Design review: a minibinder against a Nocardia S-adenosyl methyltransferase

The binder covers a surface of helices and loops on an S-adenosyl methyltransferase from Nocardia, where aromatic and aliphatic patches lie among charged side chains and exposed backbone. The binder has 82 residues, forming four helices and a tail.

Target sequence: MVSEDRRVPEGVDPSKPNAARVYDYLLGGKDNYEVDRMLADRMLAVAPDNRTLAWFSRQFLLQAVRLAAESGIRQFLDIGAGIPTSPSVHEVAQKVDPDARVVSIDYDPVVYAHTNGMLSGIPGVTPMLADARDPDIIIERSRAEAGIDFQRPVAILLVGVLHFIMDDERPDRMIARYRDAMASGSYFAFTHGSVESDEEFVNQTLKATVGSTAQFVFRSRAKVRTFLDGFEILEPGVVPLQDWLGGDLPPTVVNIMSGLCRKP

Starting binder: SKSERLNEIIDYLTPDDFFAIVGRFMDDAYAGVLDYDEYVQFTADVIRNAGLDVDKDDVLLLLTVVFFFAVMMIDRGFYRRK

Co-folded model of the target and the binder:
């Protein structure tokens, strides 16, 4: 159908699956076509945990947002926001406080095109094309473009991002810059792929990716805690998503650590 | 075992080969042009060009790792290292 790569895919070709619509289907949304569902079902037949992990990560994100909003936080930076889903971060925050402001930040221009198209014009929501690894740019633009006041508490959400940031990119320095910008009482929420995942899967992933241009890194709980200096780690601590969310949630091949932190 | 076969497949692939496989999926999925059967065949061809003869079931073993990456990259945005 479309022969030119310069067109942003917006779900206009119902004969071919699309990443946004596949993901929407994985999370139970309705903005997808049969071809998207067929691809997703083939992917799940191969790797069934992936739906469960996406759902757990989404629940953590939304619960962290609710807790932050209930503590009085009215400003949210959703770094690596991804394709909007329902409920969204802004819907959860604005249900607690309709004046809540959300900056939805994505690094990938294709993802940004989707978020800008879906979120533009929603009161209190600012889509932004920026890189989590450039905190000074994100902080400055959040002030200038979204009216974020860093003299007041803010929630910064790094859910699903840190495991794509390698040691030589200094995630410790990146997080310290966000921490230093925050007012007392601000929240920081994150997830991270854990070395406590199935040992064989971790080893296979490492073997497949060492020295490559795109990687997923698994880190220990102890290593992740070194990124959190200067924060108070809220109960239940830095724990797998299942333990943070509570209840008897099923195990998964990949173990994703999660944490909610407060700047004292 | 299936794990031993997967390890063998990975041992034949360079990291560049692996990320050609992941990158093709991601690029085609975001562009809305992904064809699943063509993608499975592309993956088989990359492995065979690396020197290992494979069938469809072998390709599906590798796709357990590939689809993990794909979903994690789609979930919160697609990050590429420089």
């Amino acid at each position: 159908m479309v022969s030119e790569d310069r067109r942003v895919p917006e779900g206009v070709d119902p004969s071919k699956p699309n990443a946004a619509r596949v993901y929407d289907y994985l999370l139970g949304g309705k903005d997808n076509y049969e071809v998207d569902r067929m691809l997703a079902d083939r992917m799940l037949a191969v790797a069934p945990d992936n739906r469960t992990l996406a759902w757990f990560s989404r629940q953590f994100l939304l619960q962290a947002v609710r807790l932050a909003a209930e503590s009085g936080i009215r400003q949210f930076l959703d770094i690596g926001a991804g394709i909007p889903t329902s409920p969204s971060v802004h819907e959860v925050a604005q249900k607690v406080d309709p004046d809540a402001r959300v900056v939805s930040i994505d690094y990938d221009p294709v993802v940004y095109a989707h978020t800008n198209g879906m979120l533009s014009g929603i009161p209190g929501v600012t889509p932004m094309l920026a890189d989590a690894r450039d905190p000074d740019i994100i902080i400055e633009r959040s002030r200038a473009e979204a009216g974020i006041d860093f003299q007041r508490p803010v929630a910064i959400l790094l859910v699903g991002v840190l495991h794509f940031i390698m040691d030589d990119e200094r995630p410790d320095r990146m997080i310290a810059r966000y921490r230093d910008a925050m007012a007392s009482g601000s929240y920081f929420a994150f997830t991270h792929g854990s070395v406590e995942s199935d040992e064989e899967f971790v080893n296979q992933t490492l073997k497949a990716t060492v020295g490559s241009t795109a990687q997923f890194v698994f880190r220990s709980r102890a290593k992740v805690r070194t990124f959190l200096d200067g924060f108070e780690i809220l109960e239940p601590g830095v724990v797998p998503l299942q333990d943070w969310l509570g209840g008897d949630l099923p195990p998964t091949v990949v173990n994703i650590m999660s944490g909610l932190c407060r700047k004292p | 075992s299936k794990s031993e076969r997967l390890n063998e497949i990975i041992d034949y692939l360079t990291p560049d080969d692996f990320f050609a496989i992941v990158g093709r999926f991601m690029d085609d999925a975001y562009a809305g042009v992904l064809d699943y059967d063509e993608y499975v065949q592309f993956t088989a061809d990359v492995i065979r060009n690396a020197g290992l003869d494979v069938d469809k079931d072998d390709v599906l073993l590798l796709l357990t790792v590939v689809f993990f990456f794909a979903v994690m990259m789609i979930d919160r945005g697609f990050y590429r290292r420089k």

All structures and effects on binding here are a prediction model's estimates, not measurements. Mutations are always in the binder, and the residues they contact belong to the target. Each mutant is compared with the current lead, initially the starting binder.

1. The first mutant combines L6Y, D35E and F69K. Leu6 in helix 1 touches target Gln204, loop residue Asp35 pairs with Lys16, and Phe69 in helix 4 lies against Thr205, Thr209, Gln215 and Phe216. The variant is predicted to bind worse and is dropped. Tyr6 hydrogen-bonds to the Gln204 backbone, Glu35 loses the salt bridge, and Lys69 trades the ring's packing for a hydrogen bond to the Ala214 backbone. A charge at a hydrophobic contact is a plausible cause, though no mutation is isolated.

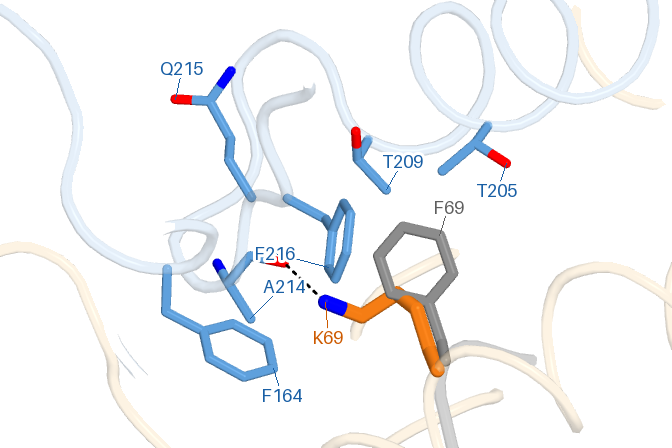
F69K near target Thr205, Thr209, Ala214 and Phe216, with the old side chain gray, the new one orange and target residues blue. Only one of the repeated predictions is pictured each time, with dashes for its possible hydrogen bonds; only those that persist from model to model count as bonds in the text.

2. G32Y, R76Y and G77L all change loop residues. The glycines scarcely reach the target, while Arg76 forms a salt bridge with Asp78 and hydrogen-bonds to the backbone of Gly80, Ala81 and Val159. With these mutations, the binder is expected to bind less tightly. Tyr32 meets Asp13 and Asn18, Tyr76 leaves the polar network for Tyr107, and Leu77 only grazes Val161. Either the bulky ring at 76 or the loss of glycine flexibility could be responsible.

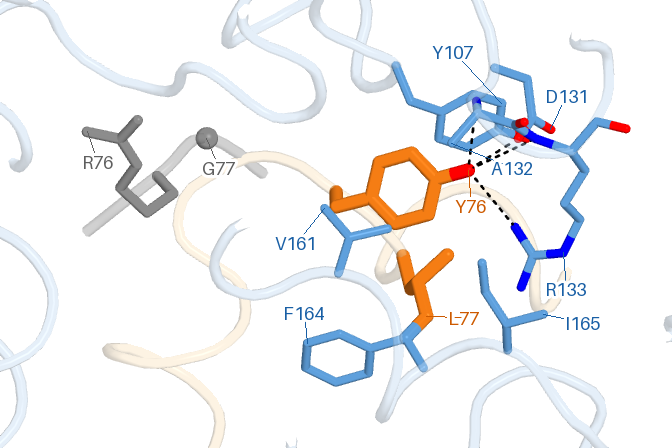
R76Y and G77L near target Tyr107, Val161 and Phe164, with the old binder laid onto the new pose.

3. L34F enlarges a loop residue resting on target Pro17 and Leu39. The predicted consequence is preserved binding, and the current lead stays. Phe34 keeps both partners while binder Tyr36 loses Leu39, so the ring seems to add nothing useful.

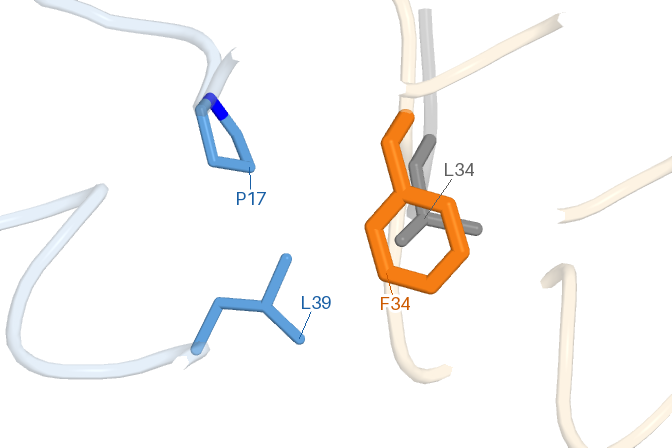
L34F beside target Pro17 and Leu39.

4. I10F, F18Q and F68Y alter helices 1, 2 and 4. Ile10 touches target Gln204, Lys207 and Ala208; Phe18 covers Ala208 and Thr209; Phe68 sits among Phe201, Phe216, Phe218 and Val254. The computed change in binding is a large decrease. Phe10 retains only Gln204, Gln18 hydrogen-bonds to the Ala208 backbone but loses Thr209, and Tyr68 leaves Phe216 and Phe218 while bonding to Asp49. The new polar contacts probably fail to repay the combined loss of nonpolar packing.

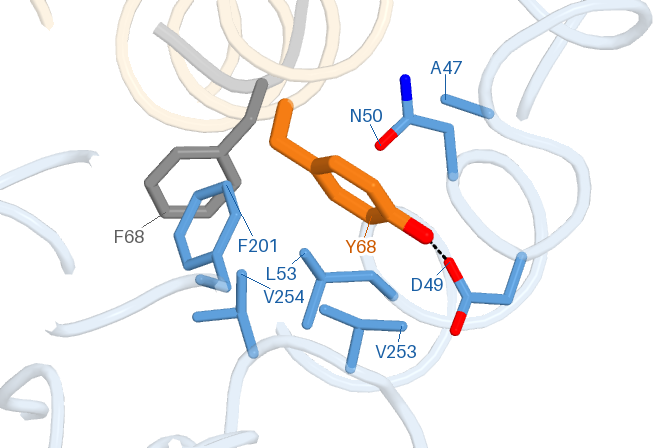
F68Y among target Asp49, Asn50, Phe201 and Val254.

5. V65I lengthens a helix 4 residue that only brushes target Phe201 and Thr205. If this mutation were made, binding is predicted to improve, so the mutant becomes the current lead. Ile65 reaches Gln204, suggesting that the extra carbon fills a small gap.

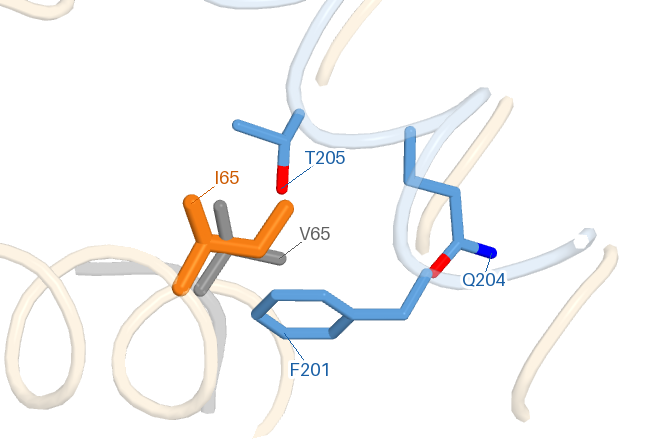
V65I beside target Phe201, Gln204 and Thr205.

6. R76Q removes the tail charge that pairs with target Asp78 but also lies near Arg58. The variant shows no predicted gain or loss and is not kept. Gln76 still touches Val159 and Gly160, without the salt bridge or backbone hydrogen bonds. Relief from repulsion by Arg58 may offset those losses, and losing arginine alone seems insufficient to explain mutant 2.

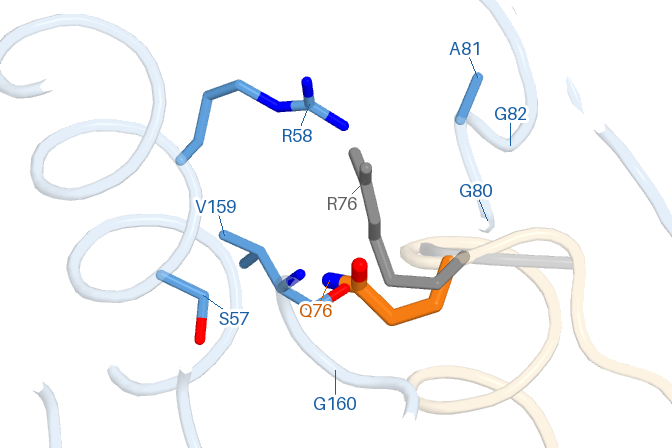
R76Q near target Arg58, Gly80, Ala81, Val159 and Gly160.

7. P15F replaces a helix 2 proline nestled against target Thr209, Val210 and Ser212. With P15F, the binder is expected to bind less tightly. Phe15 contacts Thr209, Thr213 and Gln215, and binder Phe19 loses Ala214. The ring may be too large to preserve the fit along this target loop.

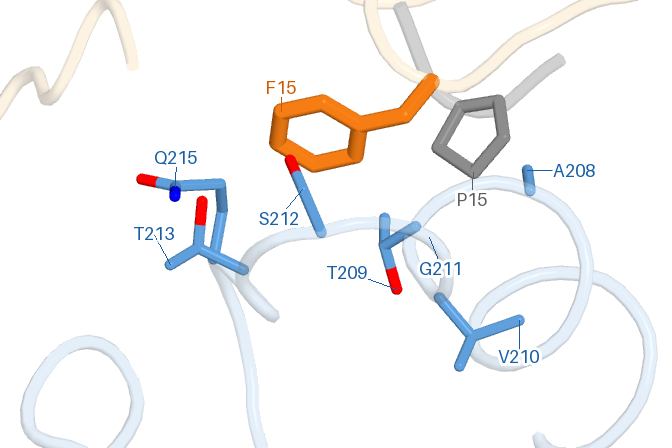
P15F beside target Thr209, Val210, Ser212, Thr213 and Gln215.

8. K82Q neutralizes the last side chain of the tail, which forms a salt bridge with target Asp134. The modelled consequence is unchanged binding, and lysine is retained. Gln82 finds no stable partner, so this terminal ion pair probably contributes little.

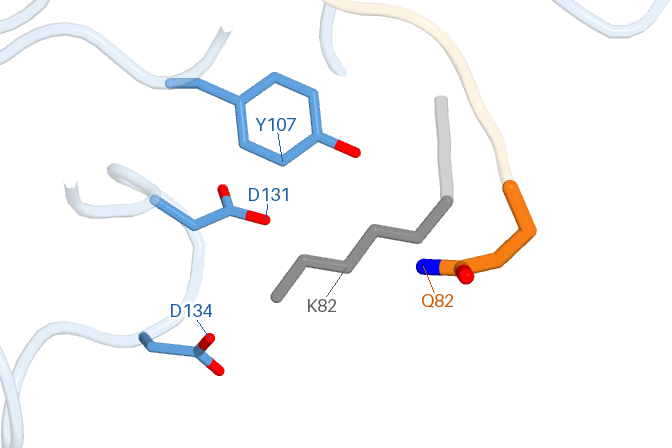
K82Q near target Tyr107, Asp131 and Asp134.

9. F19D puts an acid in place of a helix 2 ring lying on target Thr209, Ser212 and Ala214. Computed binding increases, and F19D joins V65I in the current lead. Asp19 hydrogen-bonds to the Thr213 side chain and the backbone of Thr213 and Ala214, while binder Val22 and Phe69 gain contact with Ala214. A small carboxylate likely satisfies this loop's polar groups better than a phenyl ring can.

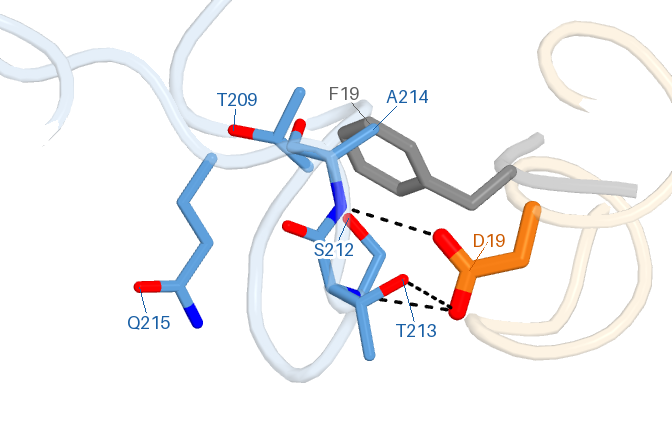
F19D beside target Ser212, Thr213 and Ala214.

10. P15L changes the helix 2 proline, which now sits against target Gly211 and Ser212. If it were made, the expected result is weaker binding, so proline stays. Leu15 adds Val210, and binder Asp19 gains a hydrogen bond to Ser212, although binder Arg80 loses its bond to the Phe164 backbone. These contacts do not clearly explain the decline; proline's compactness or rigidity may matter.

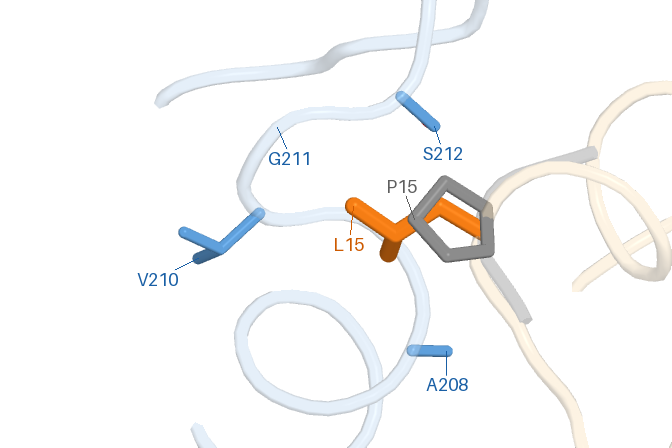
P15L beside target Val210, Gly211 and Ser212.

11. N7D, P15A and L60E come together. Asn7 in helix 1 hydrogen-bonds to target Gln204, Pro15 touches Gly211 and Ser212, and Leu60 in helix 4 skims Val46. The variant is predicted neither to gain nor to lose, and is set aside. Asp7 keeps the hydrogen bond, Ala15 keeps proline's partners, and Glu60 settles against Val46. This fits a preference for small residues at 15, though opposing effects could cancel.

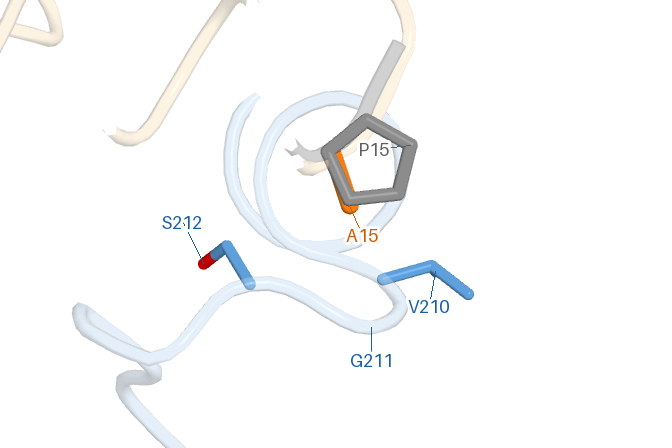
P15A beside target Val210, Gly211 and Ser212.

12. V33T introduces a hydroxyl at a loop position on the fringe of target Lys16 and Pro17. With V33T, the binder is expected to bind just as tightly, and the current lead stands. Thr33 remains equally peripheral, which probably explains the indifference.

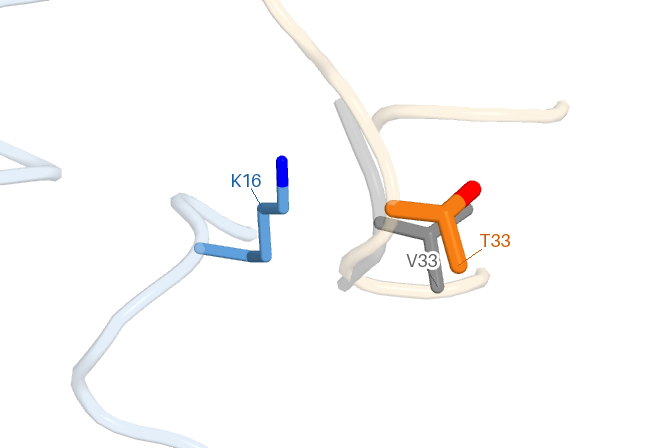
V33T near target Lys16.

13. This mutant carries A29L, L34V and F69I. Ala29 in helix 2 shares a backbone hydrogen bond with target Ala19, Leu34 touches Leu39, and Phe69 contacts Thr205, Thr209, Ala214, Gln215 and Phe216. The predicted consequence is stronger binding, and all three enter the current lead. Leu29 keeps the bond and adds Asn18, Val34 holds Leu39, and Ile69 retains Thr209 and Phe216. Binder Ile65, Phe68 and Met72 gain target Ala208, Leu53 and Phe164, respectively, though Asp19 loses its bond to Ala214. Helix 4 may seat better, but no single mutation can be credited.

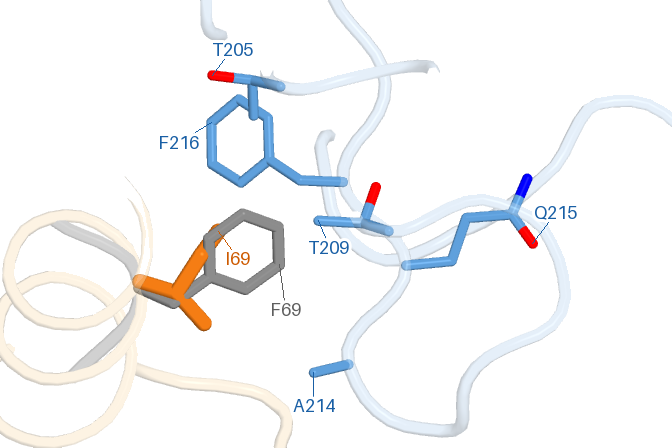
F69I among target Thr205, Thr209, Ala214, Gln215 and Phe216.

14. V33T is combined with T64P and I69L in helix 4. Val33 has only marginal contact with target Lys16 and Pro17, as does Thr64 with Val46, Ala47 and Phe201, while Ile69 touches Thr209 and Phe216. Computed binding is essentially unchanged, and none is adopted. Thr33 stays peripheral, Pro64 meets Val46, and Leu69 keeps only Phe216. Binder Ile65 exchanges Ala208 for Phe201, so small gains and losses may balance.

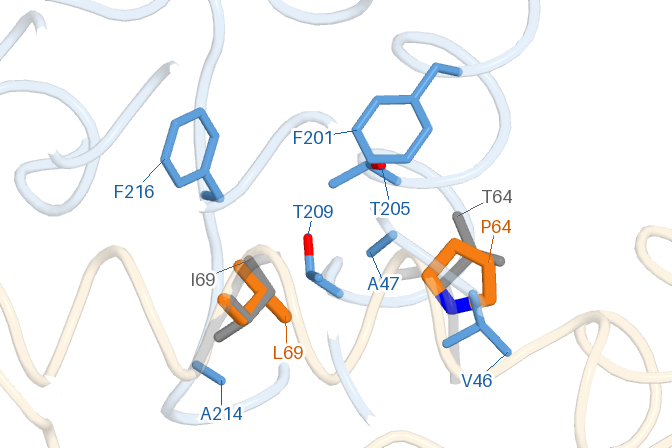
I69L and T64P near target Val46, Phe201, Thr209 and Phe216.

The best design overall is mutant 13, which carries F19D, A29L, L34V, V65I and F69I. It is predicted to bind far better than the starting binder, with a confidently modelled interface.

Final binder: SKSERLNEIIDYLTPDDFDAIVGRFMDDLYAGVVDYDEYVQFTADVIRNAGLDVDKDDVLLLLTIVFFIAVMMIDRGFYRRK

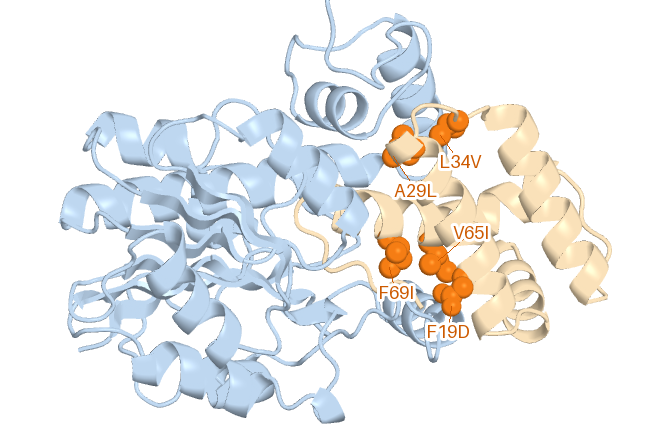
The whole final complex, with the target pale blue, the binder pale orange and side chains that differ from the start as orange spheres.

The predictions favor a hydrophobic face on binder helix 4: isoleucine at 65 against target Gln204, Thr205 and Ala208, phenylalanine at 68 against Phe201 and Phe216, and a nonpolar residue such as isoleucine at 69. Binder Ile10 and Phe18 extend this packing around target Ala208, while Leu29 and Val34 cover Asn18, Ala19 and Leu39. Of these choices, only Ile65 is supported by a mutation made alone.

Along the target loop from Gly211 to Ala214, the predictions favor aspartate at binder position 19 to accept hydrogen bonds, and a compact residue at 15. Binder positions 33, 34, 76 and 82 tolerate the single substitutions tried, even where a salt bridge disappears. The predictions argue against leucine or phenylalanine at 15 and, on the weaker evidence of combined mutants, against more polar residues at 18, 68 and 69 or bulky replacements at 10, 32, 76 and 77.